# Redesigning a nanobody against a Marinilabiliaceae thioredoxin-dependent peroxiredoxin

Target peroxiredoxin: MKLKEKQFAPDFTATDIYGNTFRLSDLRGKKIVLGFYRNVACPFCNRRVHQLMLNSVKLKNSNAAIVFLFESSNEKLKKSTFHKGISPWPLIGDPEQEVYKKYGVGTSVMKMMRTFVSANPMKAMKEAKENGYDTEKDEDASMAMIPADFFINENFMIERAHYGKHMDDHVPLEDLLAFAEAK

Starting nanobody, numbered sequentially along the chain: QVQLQESGGGLVQAGGSLRLSCATSTHISDFKLVAWFRQAPGKEREFVAVLEISSGSTDYANSVKNRFTISRDNAKNTVYLQMNSLKPEDTAVYYCAAILQESWSGGGFPPVNWGQGTQVTVSS

All structures and binding changes described here were computed, not measured.

## Mutant 1: A35V/S105Y/G106L/G107E

Predicted binding dropped sharply with A35V/S105Y/G106L/G107E, and the starting design remained the template. Binder A35, in CDR1, had grazed target M113, while CDR3 residues 105–107 had lightly touched the target's loops, including M143. The mutant could not be placed reliably. All four replacements added bulk, so crowding was a plausible cause.

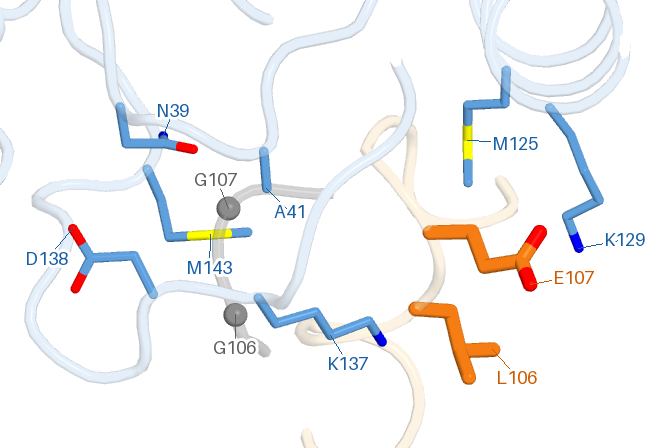
G107E and G106L on the earlier design's pose near target N39, K137, D138 and M143, with old side chains gray, new ones orange and target residues blue. These views use one predicted model apiece and draw its polar contacts as dashes; a bond that most other predictions lack is treated as absent in the text.

## Mutant 2: S105K

Our calculations indicated that S105K favored complex formation, and it became the template. The serine had brushed target K137 and M143; the lysine brushed only M143. Nearby, however, the binder's backbone gained hydrogen bonds, from G107 to the backbone of target D138 and from G108 to target R38 and N39. The benefit probably came from a better-seated CDR3 loop.

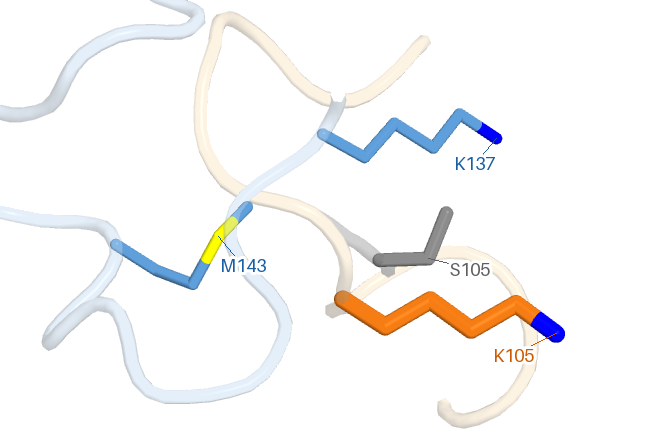
S105K beside target K137 and M143.

## Mutant 3: V50H/G107D/P110Y/V112L

V50H/G107D/P110Y/V112L was evaluated for its effect on binding, and the prediction was unfavorable. In CDR2, binder H50 kept the valine's contact with target V109. In CDR3, D107 traded a backbone hydrogen bond with target D138 for a salt bridge to target K137, Y110 lost target F116, and L112 added target M113. Binder G108 also lost its bond to target N39. The new contacts apparently did not repay the losses, and the template stood.

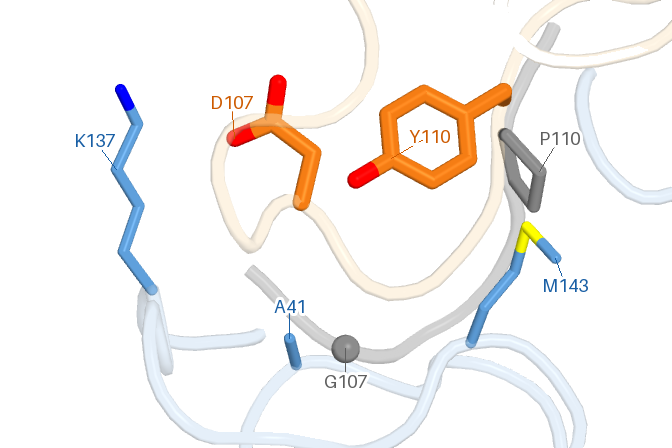
G107D and P110Y near target A41, K137 and M143, with the old binder laid onto the new pose.

## Mutant 4: G107T

The model predicted that G107T greatly weakened the interface, so it was dropped. The threonine rested against target K137 but gave up the backbone bond to target D138. Binder G108 lost its bonds to target R38 and N39, and binder P110 left target F116. Glycine can adopt backbone angles that a β-branched residue cannot, and this loop may have depended on them.

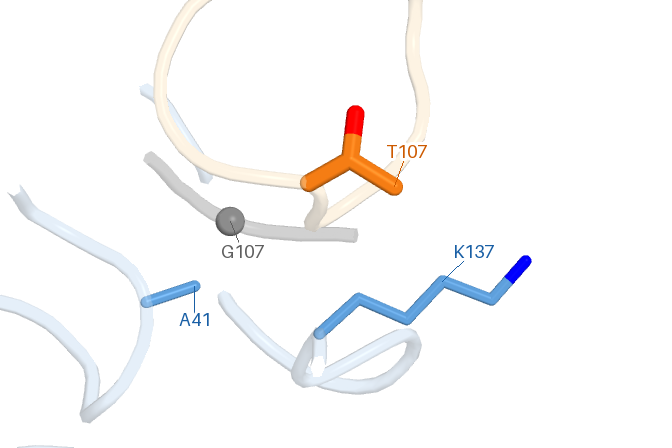
G107T near target A41 and K137, with the old binder laid onto the new pose.

## Mutant 5: I99R/G106S/G107Q/P110D

The I99R/G106S/G107Q/P110D variant showed much poorer predicted binding and was set aside. In the template's CDR3, I99 had leaned on target M112, P110 on target F116 and M143, and both glycines had bonded to the backbone of target D138. No dependable complex emerged for the mutant. Charges at two nonpolar contacts and the loss of two glycines could each have contributed.

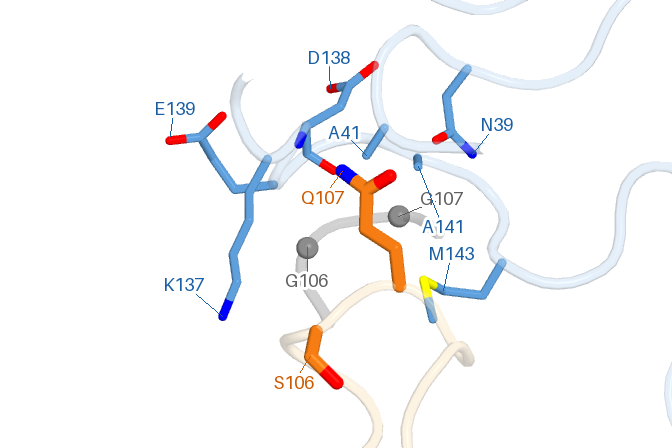
G107Q and G106S on the earlier design's pose, near target N39, K137, D138 and M143.

## Mutant 6: P110H

With P110H in place, the modelled binder engaged the target far worse than the template did, and proline was retained. It had packed against target F116 and M143, whereas histidine only grazed F116. Binder K32 reached target M143, but binder G107 and G108 lost their hydrogen bonds. Proline's rigid ring probably helped hold the preceding glycines in position.

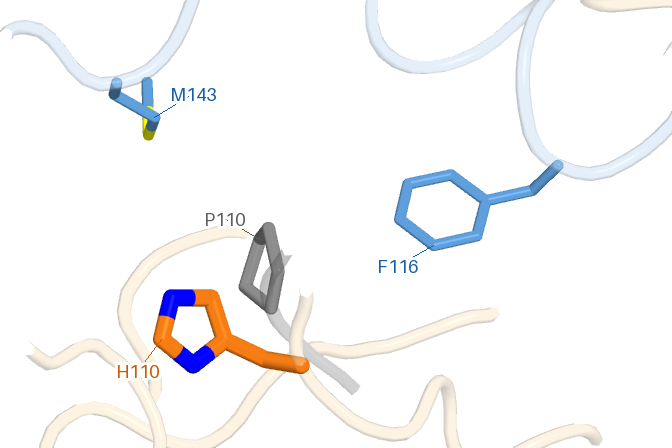
P110H beside target F116 and M143.

## Mutant 7: I99A/G107F/G108F/F109V

Computed binding fell steeply with I99A/G107F/G108F/F109V, leaving the template unchanged. Binder A99 lost target M112, and F107 lay against target K137 instead of bonding to D138. Binder F108 spread over target A41–F44, P121 and M125, keeping its bond to R38 but losing N39. Binder V109 kept target F116, P121 and M167 but not F44 or T115. Extra aromatic packing did not ensure a better result, though the four effects could not be separated.

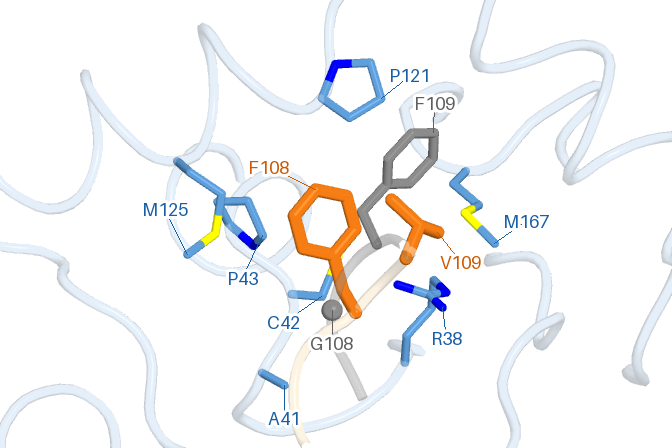
G108F and F109V among target R38, A41, P43, P121, M125 and M167.

## Mutant 8: G106I

Calculations indicated that G106I strongly disfavored complex formation, and it was discarded. The glycine had bonded to the backbone of target D138; isoleucine merely skimmed target K137 and M143. Binder G107 lost its own bond to D138, and binder L33 lost target V109. A branched side chain here seemed to keep the two backbones from pairing.

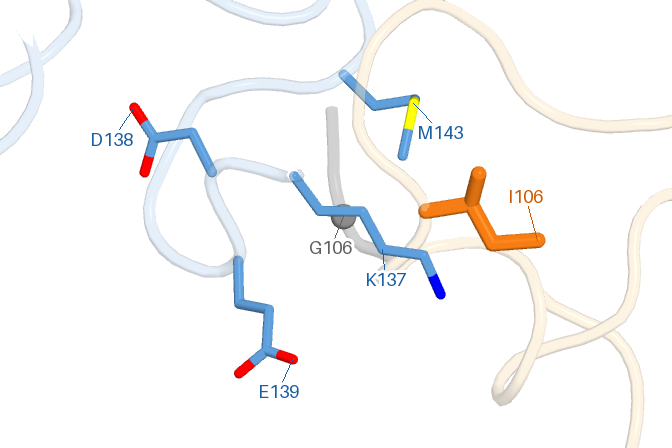
G106I near target K137, D138, E139 and M143.

## Mutant 9: F109V

F109V was evaluated alone, and the binding prediction was strongly favorable, making it the new template. The binder's phenylalanine had contacted target F44, T115, F116, P121 and M167. Valine kept this hydrophobic pocket, giving up T115 and adding P43. Elsewhere, binder F47 gained target R114, while binder P110 lost target F116. The smaller side chain probably fitted more comfortably, which suggested that its companions had caused the decline in mutant 7.

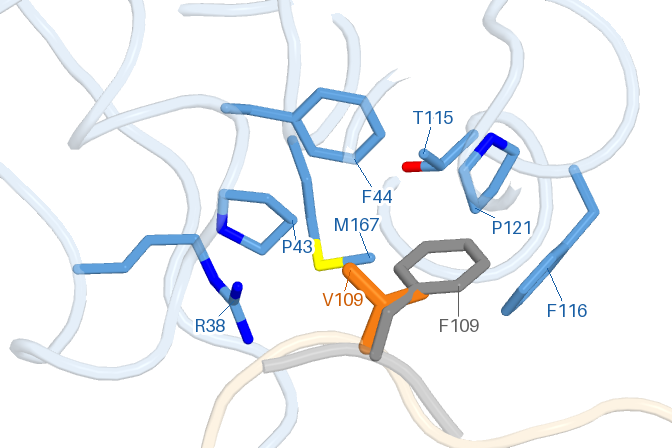
F109V among target P43, F44, T115, F116, P121 and M167.

## Mutant 10: D30N

The model predicted that D30N left the interface about as strong as before, and the template kept its aspartate. Neither residue at this CDR1 position made a lasting contact with the target, so removing the charge presumably had little to act on.

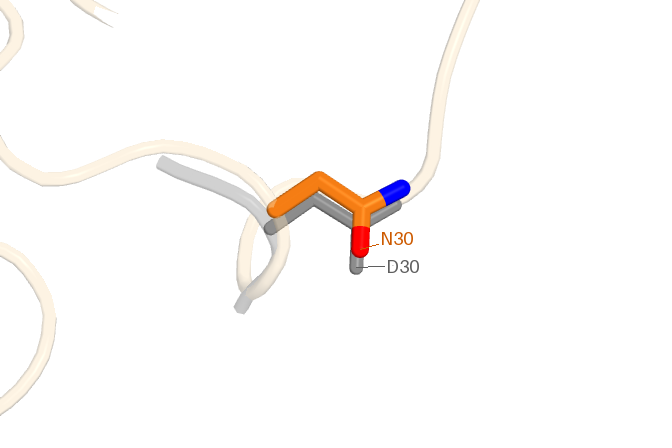
D30N, with no target residue close enough to be drawn.

## Mutant 11: K105R/G106D/G108Q/V109G

The K105R/G106D/G108Q/V109G variant showed far poorer computed binding and was not kept. Binder K105 had made only glancing contacts, but G106 and G108 had bonded to target D138, R38 and N39, and binder V109 had filled the pocket. The mutant's placement was too uncertain to interpret. Altering the bonded glycines while removing the pocket side chain may have undone both CDR3 anchors.

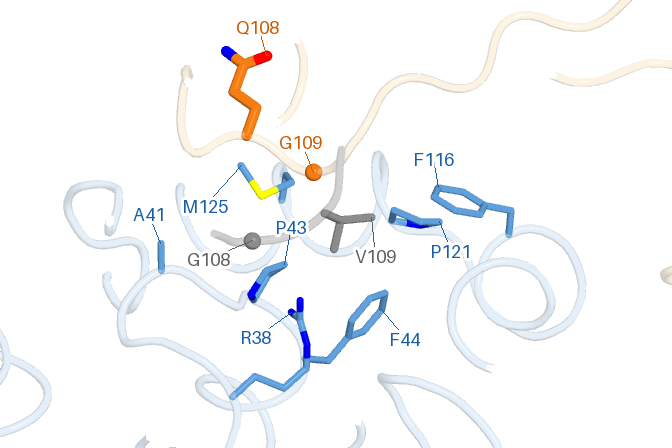
V109G and G108Q near target R38, P43, F44, F116 and P121.

## Mutant 12: K32A/L33V/E52Q/S57N

With K32A/L33V/E52Q/S57N in place, the target was predicted to be engaged better, and all four replacements entered the template. In CDR1, V33 preserved leucine's contacts with target V109 and M113. In CDR2, Q52 reached target V109, which the glutamate had not steadily touched. Binder positions 32 and 57 had no steady contact before or after. Binder V50 gained target M110, and binder W104 gained target V109. Closer packing on this helix may explain the gain, but no single replacement could be credited.

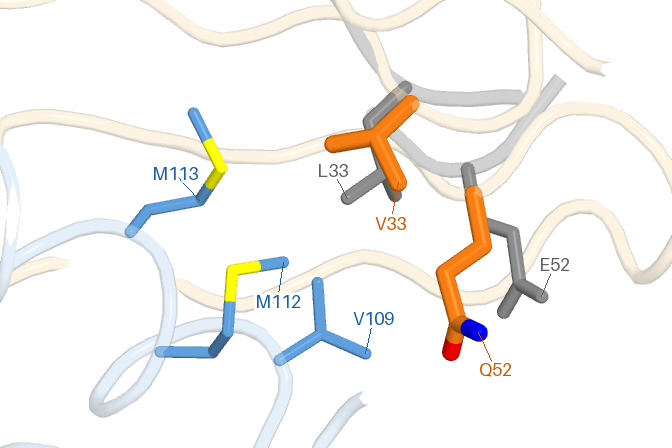
L33V and E52Q beside target V109, M112 and M113.

## Mutant 13: V33F/G107N/G108Q/V109M

Modelled binding dropped heavily with V33F/G107N/G108Q/V109M, so the template stayed. Binder F33 shifted from target M113 to M112, and N107 kept only a light touch on target M143. Binder Q108 rested on target A41 without glycine's bonds to R38 and N39, while M109 held the pocket and added target M125. The lost hydrogen bonds were a likely cost, although binder V50, Q52 and I99 also lost helix contacts.

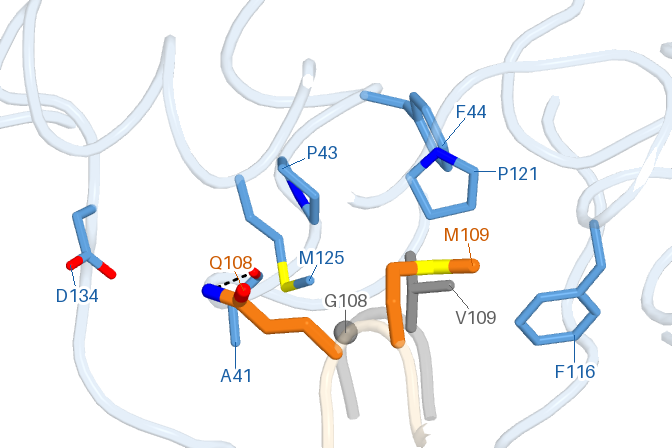
V109M and G108Q near target A41, P43, F44, F116, P121 and M125.

## Mutant 14: V109I

Our calculations indicated that V109I was roughly neutral toward complex formation, and valine stayed in the template. Isoleucine touched the same target residues: P43, F44, F116, P121 and M167. The pocket appeared to tolerate one more carbon on a β-branched side chain without rewarding it.

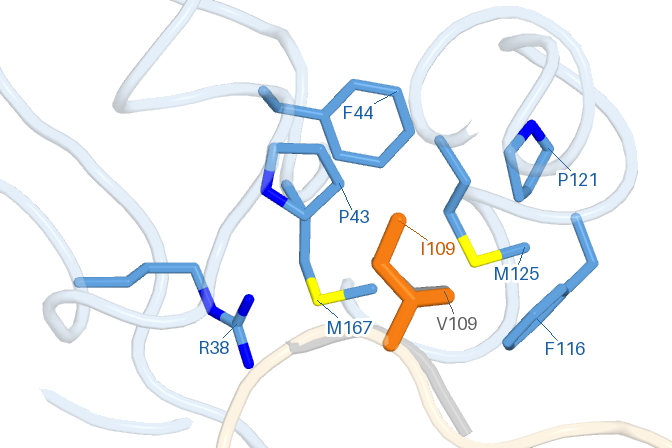
V109I among target P43, F44, F116, P121 and M167.

## Mutant 15: A35I/D59E/G106H/P110I

A35I/D59E/G106H/P110I was assessed for binding, and the prediction was strongly unfavorable, so it was dropped. Binder A35, D59 and P110 had contacted target M113, M110 and M143 respectively, and G106 had bonded to target D138. The mutant yielded no trustworthy arrangement. Positions 106 and 110 had each been sensitive on their own, making them the likelier sources of trouble.

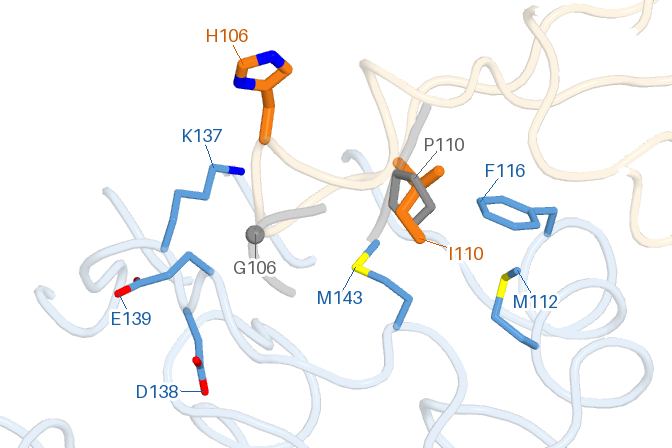
G106H and P110I on the earlier design's pose, near target F116, K137, D138 and M143.

## Mutant 16: V50L/I99D/K105L/G107V

The model predicted that V50L/I99D/K105L/G107V severely weakened the interface, and the template was kept. Binder V50 and I99 had lain against target M110, M112 and M113, while K105 and G107 had lightly touched the target's loops. Without a credible complex, the cause remained uncertain. Aspartate would be costly to bury among methionines, and valine at 107 resembled the earlier threonine in its branching.

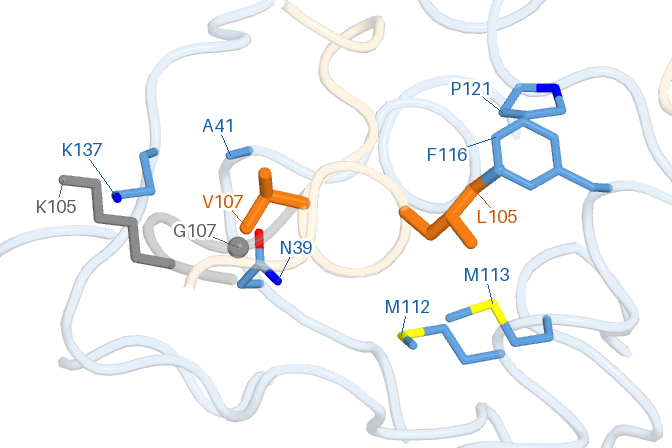
G107V and K105L near target N39, A41, M112, M113 and K137.

## Mutant 17: V109G

The V109G variant showed much poorer predicted binding and was not adopted. Glycine lost valine's pocket contacts and only brushed target M125. Binder G106 also lost its bond to target D138, and binder G108 its bond to target R38. Filling the pocket thus seemed to steady the neighboring backbone as well.

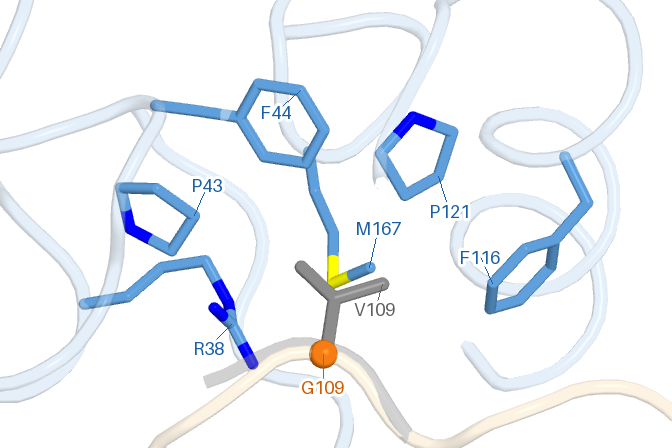
V109G near target R38, P43, F44, F116, P121 and M167.

## Mutant 18: V109W

With V109W in place, the target was predicted to be engaged far worse than by the template, which was retained. Tryptophan kept all of valine's partners and added target T115 and M125. However, binder V33 and W104 lost target V109, and binder I99 lost target M112. The large ring probably shifted the binder along the helix, at a cost its added contacts did not cover.

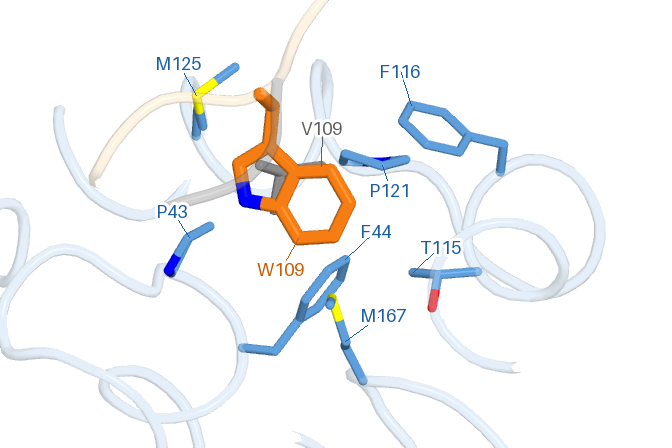
V109W among target P43, F44, T115, F116, P121, M125 and M167.

## What the target wants from a binder

The best design was mutant 12, carrying K32A/L33V/E52Q/S57N/S105K/F109V. It had a confidently modelled interface and far better predicted binding than the starting nanobody.

Final sequence: QVQLQESGGGLVQAGGSLRLSCATSTHISDFAVVAWFRQAPGKEREFVAVLQISSGNTDYANSVKNRFTISRDNAKNTVYLQMNSLKPEDTAVYYCAAILQESWKGGGVPPVNWGQGTQVTVSS

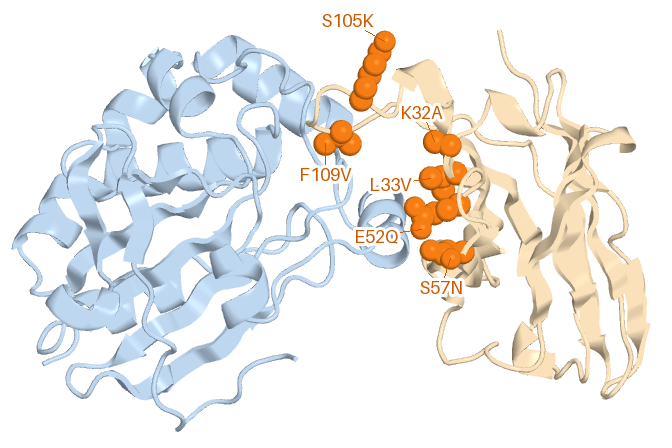
The final complex, with the target pale blue, the binder pale orange and side chains that differ from the start as orange spheres.

The predictions favored three features. The first was a compact, branched hydrophobic residue at binder position 109, in the pocket formed by target P43, F44, F116, P121 and M167. Valine and isoleucine suited it best, phenylalanine less well, and glycine and tryptophan poorly.

The second was an intact glycine stretch at binder 106–108, flanked by K105 and P110. Its backbone bonded to target D138 through G106 and to target R38 and N39 through G108. Every mutant that replaced one of these glycines or the proline fared worse, although G108 was never changed alone.

The third was mostly nonpolar cover for the target's methionine-rich helix, V109–V117. Binder V33, A35, V50, I99, W104 and V112 supplied it, with help from Q52, D59 and the unvaried framework residues F37, R45 and F47. The evidence for individual side chains here was weaker, because they were changed only in groups or not at all.

The predictions argued against adding side chains to the glycine stretch, emptying or overfilling the pocket, and trading backbone hydrogen bonds for extra side-chain contacts.